Residue-level notes on a three-helix minibinder modelled against a eukaryotic peptide-methionine (R)-S-oxide reductase

The surface covered by the binder was a mixed patch of the target, peptide-methionine (R)-S-oxide reductase from a eukaryote, an enzyme that returns oxidized methionine to its reduced form. Aromatic and sulfur-bearing side chains lay beside several arginines, and glycine-rich loops exposed backbone that a side chain could reach. The binder was an 86-residue minibinder whose second helix supplied most of the contacts. Both proteins are numbered sequentially along the chains shown.

Target sequence: MSVSVLSKGSVKKTDQEWKSLLSREEYRILREKGTERAGSGEYDKFYPKKGEGHFACRGCGNPLYSAAAKFNSGCGWPAFDKCYKGAVTTHVDNSFGMRRVEIVCGACGGHLGHVFEGERMTDTNERHCVNSVSIRFVKGVEPSGADEEKVTGY

Starting binder sequence: NAEKRFLKNVKKVHKEFMREMEKEAAKVDPKLELKMDKLREAILQPLISRAFRLKNKKPNVKKSDIKKIAKKLFKKFLKQVKKIEQ

Modelled complex:
């Protein structure tokens, strides 16, 4: 079965539709921009190998990250160093007097977390710090022919 | 090697910092937990980023350098907790 990255903005649902589809915790994180406790997430210590599957948006199923993009950051949240082309959208987050860059699912706008650059933990020099609750591992399936990209710097 | 030592020190300081934040967070009204979760993330993430960025500038980052970063962020954490409770 073939899967592909969904078009940006292609999944639009009302708040009531999201509440009926999502658990309360999923809604708090994906729609209310919450975050799971560090070290608590299902995928925090989960490192699938290249070819074993991909991570999709838990809200809408949009493929977001390959298994190979996941790395051990030691930060207490799942970390990815690249995403599928067009899958992730960014915008500035100035909350708490700090400037960060929020990452959301490109298709439905579901909150994923934040992206950091300049850390040099891997060759892409960016870290998508993502809530486990925002994603779901889809075993044995990868988007066919999907390019991967960075969302920071050039 | 120096990289392994740095990673070990970051992990140690990070763990201690999380512990200290949780002690203070336990004093906050549980009804504010969503805001506290967002604040924990916002404070914890700069610790990691700043430590790695400092390492990229100079090769001899010591545990005390990482602790200084954590100390500054903890002061900001306490200030933000007061704002959340207002």
């Amino acid at each position: 079965m073939s899967v592909s990255v969904l078009s940006k903005g292609s999944v639009k649902k009302t708040d009531q539709e999201w509440k009926s589809l999502l658990s309360r915790e999923e809604y708090r994180i994906l729609r209310e921009k919450g975050t799971e406790r560090a070290g608590s997430g299902e995928y925090d210590k989960f490192y699938p190998k290249k070819g074993e599957g991909h991570f999709a948006c838990r809200g809408c199923g949009n493929p977001l990250y390959s298994a190979a993009a996941k790395f051990n950051s030691g930060c207490g949240w799942p970390a990815f160093d690249k995403c599928y082309k067009g899958a992730v959208t960014t915008h500035v987050d100035n909350s708490f007097g700090m400037r960060r860059v929020e990452i959301v699912c490109g298709a439905c706008g579901g909150h994923l977390g934040h992206v950091f650059e300049g850390e040099r933990m891997t060759d892409t020099n960016e870290r998508h710090c993502v809530n486990s609750v925002s994603i779901r591992f889809v075993k044995g399936v990868e988007p066919s022919g999907a390019d991967e990209e960075k969302v920071t710097g050039y | 090697n120096a990289e392994k030592r740095f990673l070990k020190n970051v992990k140690k300081v990070h763990k201690e910092f999380m512990r200290e934040m949780e002690k203070e967070a336990a004093k906050v009204d549980p009804k504010l937990e969503l805001k506290m979760d967002k604040l924990r993330e916002a404070i914890l993430q700069p610790l990691i980023s700043r430590a790695f960025r400092l390492k990229n500038k100079k090769p001899n980052v010591k545990k005390s350098d990482i602790k200084k970063i954590a100390k500054k962020l903890f002061k900001k954490f306490l200030k933000q907790v007061k704002k959340i409770e207002q």

In the starting model, binder helix 2 ran across the patch. Binder E33 and D37 formed salt bridges with target R37, and D37 also with target R28. Binder E41 paired with target R100 and met T35 and W77. Binder L39 and A42 lay on target F96, I43 on M98, L44 on W77 and I48 on C75. Binder Q45 bonded to target R100 and rested on F116, while S49, F52, R53 and N56 covered the stretch from E117 to M121. From helix 3, K76 touched target M98 and Q80 touched F96. All structures and all effects on binding reported here were calculated, not measured, and whether any of these proteins binds is unknown. Each mutant was compared with the reference, meaning the best design up to that point; the starting binder was the first reference.

As long as L39V (helix 2) and K76S (helix 3) were included, the binder was predicted to underperform the reference, which was retained. L39 had packed on target F96, and V39 kept no steady contact. K76 had rested on target M98, whereas S76 met G97 instead. The salt bridge from binder D37 to target R28 also disappeared, although L7 and K11 gained contacts around target G74. Both new side chains were smaller, which probably reduced coverage of the hydrophobic surface, but the two effects cannot be separated.

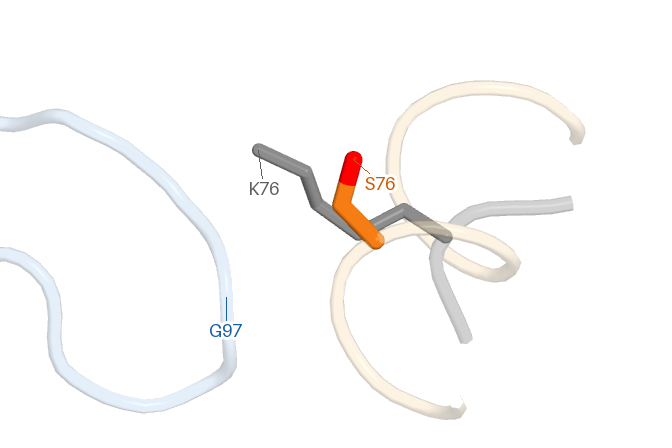
Close-up of K76S near target residue G97, with the old side chain in gray, the new one in orange and the target in blue; the old binder is laid onto the new pose. Each close-up shows one of several predicted models, with close polar atoms joined by dashes; the text follows the consensus of the predictions, so the two can differ.

From what the model said, D37T and Q45K (helix 2) with K76F (helix 3) likely diminished binding by a large margin, and the reference stayed in place. D37 had bridged target R28 and R37, Q45 had bonded to R100 and packed on F116, and K76 had touched M98. The mutant's pose was too uncertain for its new contacts to be read. One plausible reason is charge: D37T removed a negative group facing arginines, and Q45K put a positive one beside R100. The share of each mutation remains unknown.

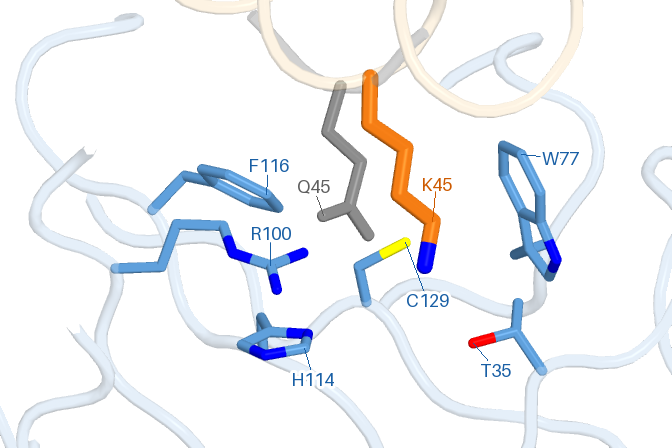
Close-up of Q45K with target residues T35, W77, R100, H114, F116 and C129.

The mutant with L34V and S49R, both in helix 2, was dropped, being predicted to bind the target worse than the reference. L34 had only grazed target R28, E32 and G34, and V34 held no steady contact. S49 had bonded to target E119 through its side chain; R49 lay against F116 and E119, with only its backbone bonding to E119. The longer side chain probably fitted this spot less well than the small serine, though L34V may have contributed.

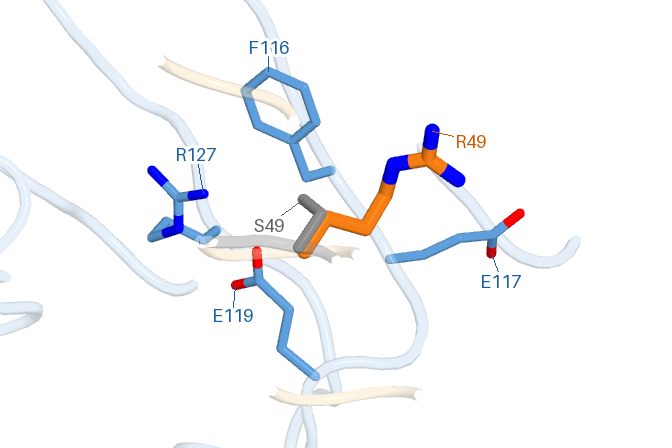
Close-up of S49R with target residues F116, E117, E119 and R127.

The modelled complex suggested that E22R (helix 1) with K76R and Q80I (helix 3), versus the reference, loosened binding to the target, so the reference did not change. E22 had lain near target R37, and R22 made no steady contact. R76 moved from target M98 to G97, while I80 kept the packing on F96 and added G97. Binder D37 again lost its salt bridge with target R28. Placing a positive charge near R37 was probably unfavorable, but three mutations were tested together.

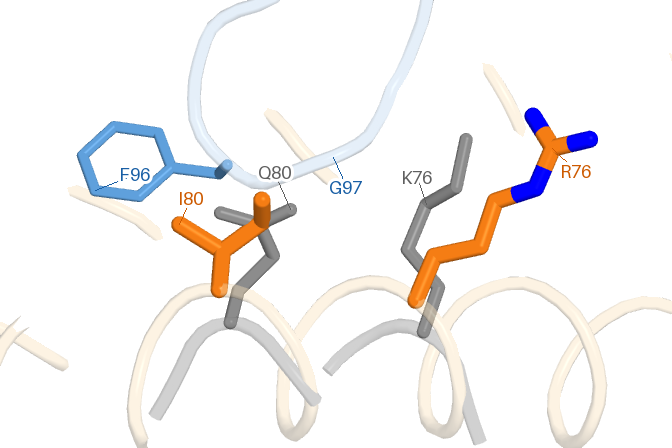
Close-up of K76R and Q80I with target residues F96 and G97, the old binder laid onto the new pose.

The binder with Q45Y and P46L, neighbors in helix 2, was predicted to underperform the reference, which was kept. Y45 packed broadly on target W77, H114, F116 and C129 but gave up the hydrogen bond that Q45 had made to R100. L46 turned a faint touch on target M98 into packing on M98 and R100. Local contact therefore grew while predicted binding fell. Loss of the polar link to R100 may have outweighed the added aromatic surface, as may the loss of binder D37's bridge to target R28.

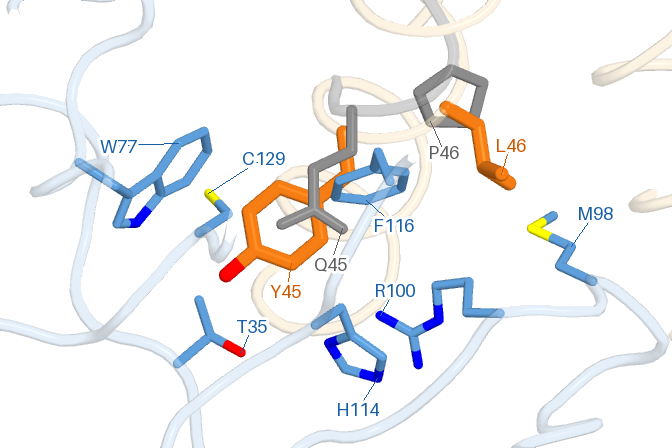
Close-up of Q45Y and P46L with target residues T35, W77, M98, R100, H114, F116 and C129.

On the matter of L39N and E41I (helix 2) with Q80R (helix 3), predicted binding suffered badly, and the reference was unchanged. L39 and Q80 had both packed on target F96. E41 had bonded to T35, lain against T35 and W77, and bridged R100. No reliable pose emerged, so replacement contacts cannot be described. L39N set a polar side chain against an aromatic one, which is a likely handicap, but the loss cannot be assigned to any one of the three.

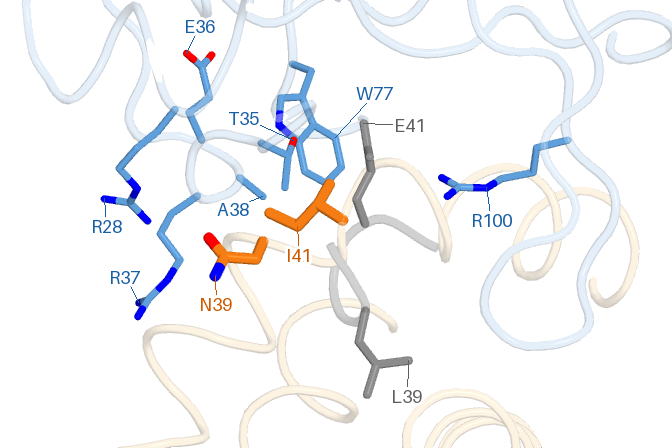
Close-up of E41I and L39N with target residues R28, T35, E36, R37, A38, W77 and R100, the variant laid onto the earlier design's pose.

As long as H14R (helix 1) and Q45H (helix 2) were included, the binder was predicted to outbind the reference, and this mutant became the new reference. H14 had scarcely reached target C75; R14 bonded to the backbone of G74 and packed on C75 and G76. H45 kept the hydrogen bond to target R100 and the packing on F116, and added H114. Binder F52 lost its contact with target E119. The longer, polar R14 and the aromatic yet polar H45 each offered a plausible gain, but neither was isolated.

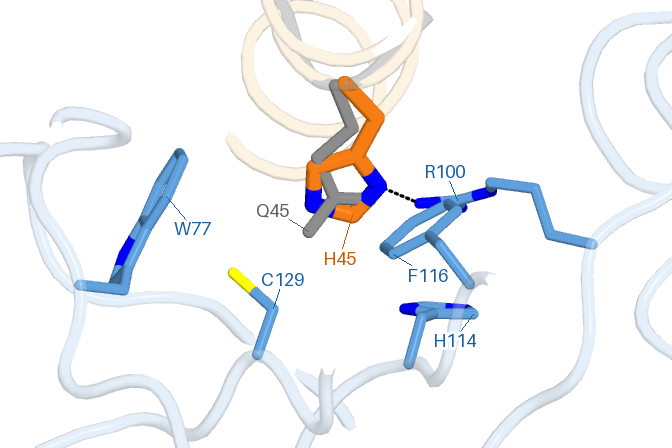
Close-up of Q45H with target residues W77, R100, H114, F116 and C129.

From what the model said, K11I (helix 1) with F52Y (helix 2) likely enhanced binding, and the pair was carried forward as the new reference. K11 and I11 both packed on target G74. F52 had packed on target M121; Y52 did the same and also bonded to the backbone of S73. That polar contact was the clearest visible addition, but the contacts do not show which mutation mattered.

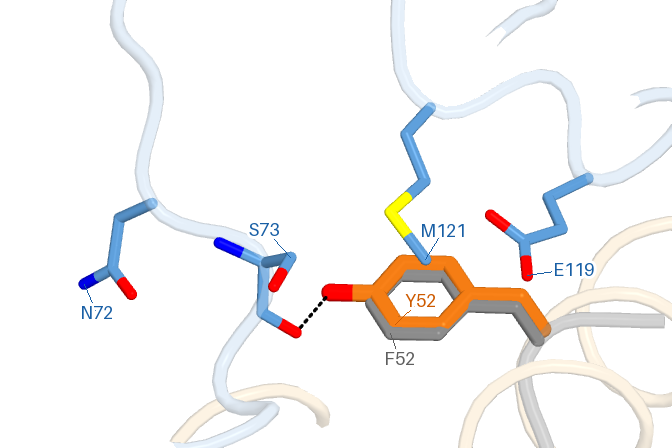
Close-up of F52Y with target residues N72, S73, E119 and M121.

The mutant with E22A (helix 1), A42L and I48Y (both helix 2) was dropped, being predicted to bind the target far worse than the reference. E22 had formed a salt bridge with target R37, and A22 made no steady contact. L42 kept F96 but lost M98. Y48 gained packing on target G74 and M121 and a bond to the backbone of G74, while retaining C75. Binder D37 lost its bridge to target R28. The extra bulk at 42 and 48 may have disturbed the fit, and the missing charge at 22 may also have counted.

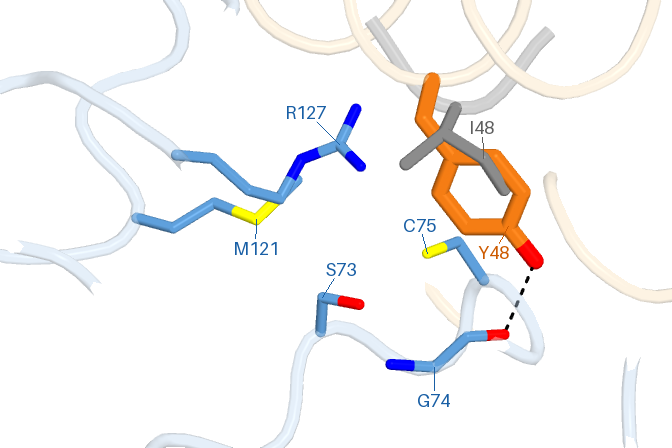
Close-up of I48Y with target residues S73, G74, C75, M121 and R127.

The modelled complex suggested that K38R and E41K, both in helix 2, loosened binding to the target versus the reference, which was retained. R38 reproduced the contacts of K38: bonds to the backbone of target E32 and K33, and packing on K33 and F96. K41 still lay on T35 and W77 and even bonded to T35. The listed contacts thus do not show the loss. Reversing the charge at 41, in an area that includes target R100, is a plausible cause.

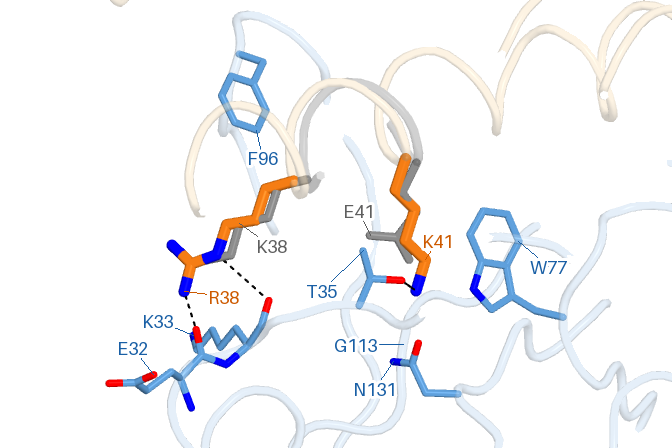
Close-up of K38R and E41K with target residues E32, K33, T35, W77, F96, G113 and N131.

The binder with R14K (helix 1) and Q80N (helix 3) was predicted to underperform the reference by a large margin, and the reference held. K14 preserved the bond to the backbone of target G74 but lost the packing on C75 and G76. N80 still packed on F96 without the bond that Q80 had made to that residue's backbone. Binder I11 also came away from target G74. Lysine's slimmer end group probably covered the loop less well than arginine's, though Q80N was not tested separately.

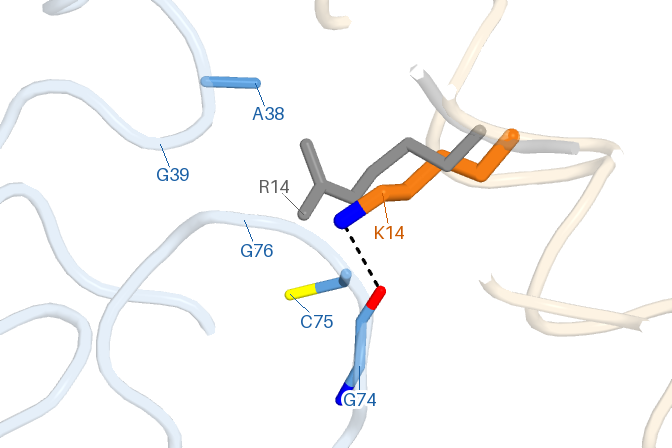
Close-up of R14K with target residues A38, G39, G74, C75 and G76.

On the matter of M18N and R19K (helix 1) with P46E (helix 2), predicted binding improved, and the mutant became the new reference. N18 barely met target R37 and A38, much as M18 had brushed A38. Neither residue 19 nor residue 46 made a steady contact before or after. Elsewhere, binder K38 lost its contacts with target E32 and K33, and A42 exchanged F96 for R100. These contacts do not explain the gain.

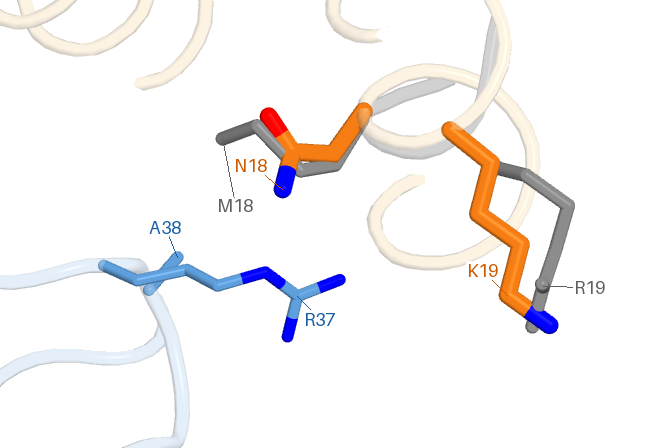
Close-up of M18N and R19K with target residues R37 and A38.

As long as K38R, H45N and R53K, all in helix 2, were included, the binder was predicted to track the reference closely, so the reference was not replaced. R38 kept target F96 and added K33 and a salt bridge with D93. N45 gave up W77, H114 and the bond to R100, but still packed on F116 and bonded to R127. K53 packed on G118, which R53 had barely met. The new polar contacts may have offset the lost ring packing.

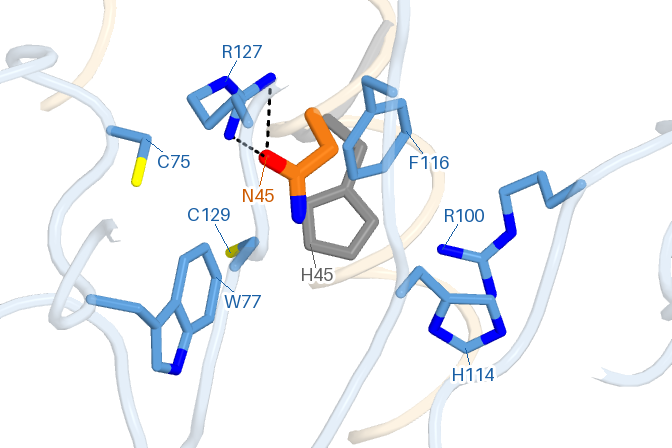
Close-up of H45N with target residues C75, W77, R100, H114, F116, R127 and C129.

From what the model said, K38Q, E41G and E46L, all in helix 2, likely had no net effect on binding, and the reference stayed. Q38 still packed on target F96 and bonded to the backbone of K33. G41 lost the salt bridge with R100 and the bond to T35, leaving only a light touch on T35 and W77. L46 gained packing on M98. That hydrophobic contact may have compensated for part of the loss at 41.

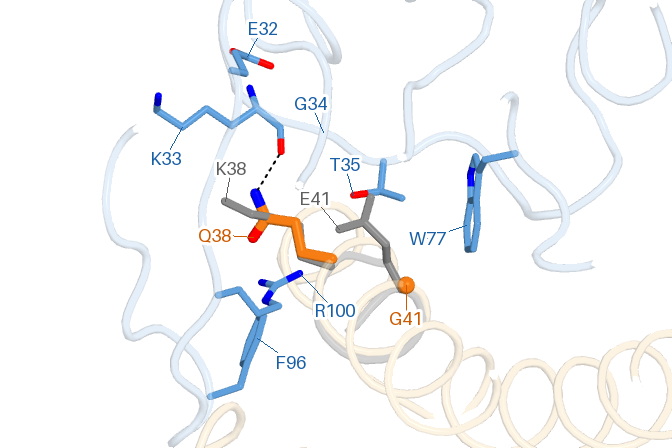
Close-up of K38Q and E41G with target residues E32, K33, G34, T35, W77, F96 and R100.

The mutant with H45F and Y52I, both in helix 2, was dropped, being predicted to bind the target worse than the reference. F45 packed on target W77, H114 and F116 as H45 had, and added C129, but could not bond to R100. I52 lost the bond to the backbone of S73 while packing on E119 and M121. Both mutations replaced polar contacts with purely hydrophobic ones, a likely but unseparated cause.

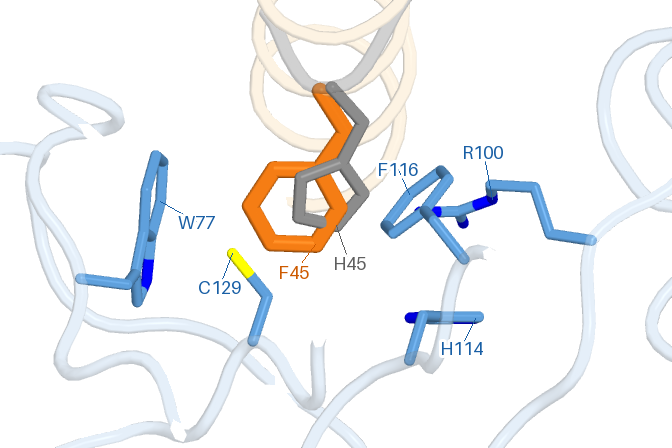
Close-up of H45F with target residues W77, R100, H114, F116 and C129.

The modelled complex suggested that I11K (helix 1) and Q80L (helix 3) did not change binding to the target versus the reference, which was kept. K11 packed on target G74 just as I11 had. L80 retained the packing on F96 but lost the bond to its backbone. Leucine's hydrophobic contact with the aromatic ring probably made up for that bond.

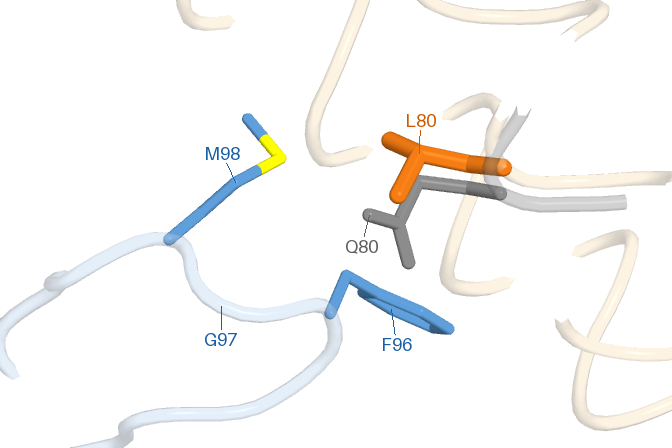
Close-up of Q80L with target residues F96, G97 and M98.

The binder with R14I (helix 1) and N56T (helix 2) was predicted to underperform the reference, which was retained. R14 had bonded to the backbone of target G74 and packed on C75; I14 held no steady contact. N56 had bonded to the backbone of E119, whereas T56 packed on R120. Isoleucine lacked the polar reach of arginine, a probable part of the loss, although N56T may have added to it.

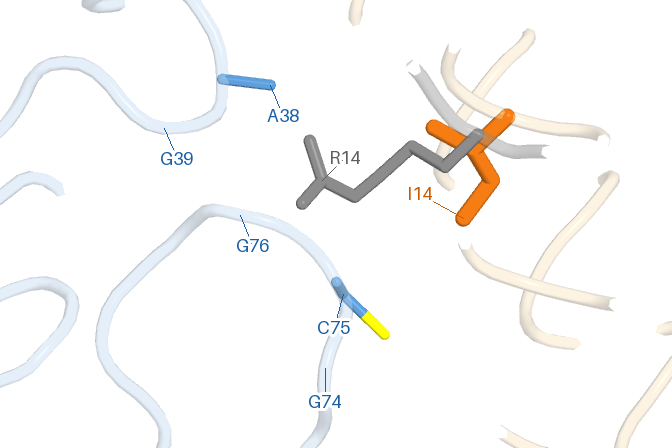
Close-up of R14I with target residues A38, G39, G74, C75 and G76.

On the matter of E46D and Y52L, both in helix 2, predicted binding was unaffected, and the reference remained. D46 only brushed target M98, where E46 had made no steady contact. L52 lost the bond to the backbone of S73 but packed on E119 as well as M121. The added packing may have balanced the missing bond, so the tyrosine hydroxyl did not appear essential.

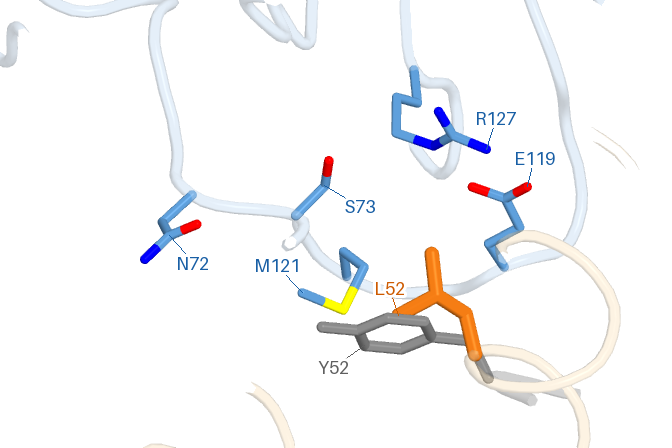
Close-up of Y52L with target residues N72, S73, E119, M121 and R127.

The best design overall was therefore the reference established by M18N, R19K and P46E, which also carried K11I, H14R, Q45H and F52Y. It was predicted to bind far better than the starting binder, through a confidently modelled interface.

Best binder sequence: NAEKRFLKNVIKVRKEFNKEMEKEAAKVDPKLELKMDKLREAILHELISRAYRLKNKKPNVKKSDIKKIAKKLFKKFLKQVKKIEQ

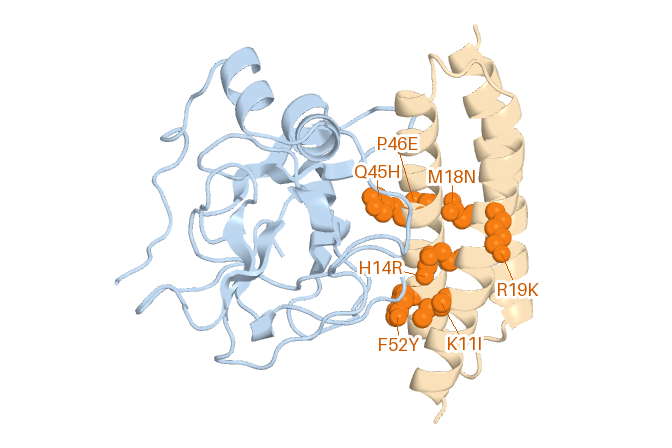
The whole final complex, with the target in pale blue, the binder in pale orange and the side chains that differ from the start as orange spheres.

Taken together, the predictions favored a binder whose second helix carried the interface, supported by residues 14 and 22 of helix 1 and residue 80 of helix 3. At 14, they favored arginine, which reached the backbone of target G74 and covered C75; the mutants with lysine or isoleucine there fared worse, each alongside another change. At 45, they favored a side chain with a polar group among target R100, H114 and F116. Histidine was kept and asparagine appeared tolerable, whereas mutants with tyrosine or phenylalanine lost ground despite broad packing, and one with lysine did much worse.

Acidic residues at 22 and 37 suited target R28 and R37, and the mutants that removed or reversed those charges scored worse, always in combination. At 41, positive charge is best avoided near R100, yet glutamate was not strictly required, since a mutant with glycine held level. Leucine at 39 suited target F96; valine and asparagine appeared only in weaker mutants. Small residues at 42 and 49 and isoleucine at 48 were the safer choices, though the larger substitutes were never tested alone.

Other positions were more forgiving. Residue 38 accepted arginine or glutamine in mutants that held level, residue 11 accepted lysine or isoleucine, and residue 52 accepted tyrosine or leucine. At 80, packing on F96 seemed useful, with glutamine or leucine acceptable and asparagine or arginine found only in much weaker mutants. The benefit seen with the changes at 18, 19 and 46 remained unexplained, and glutamate at 46 was replaceable. The broadest lesson is that more contact did not guarantee better predicted binding: matching charge and keeping polar links beside the aromatic surface appeared to matter as well.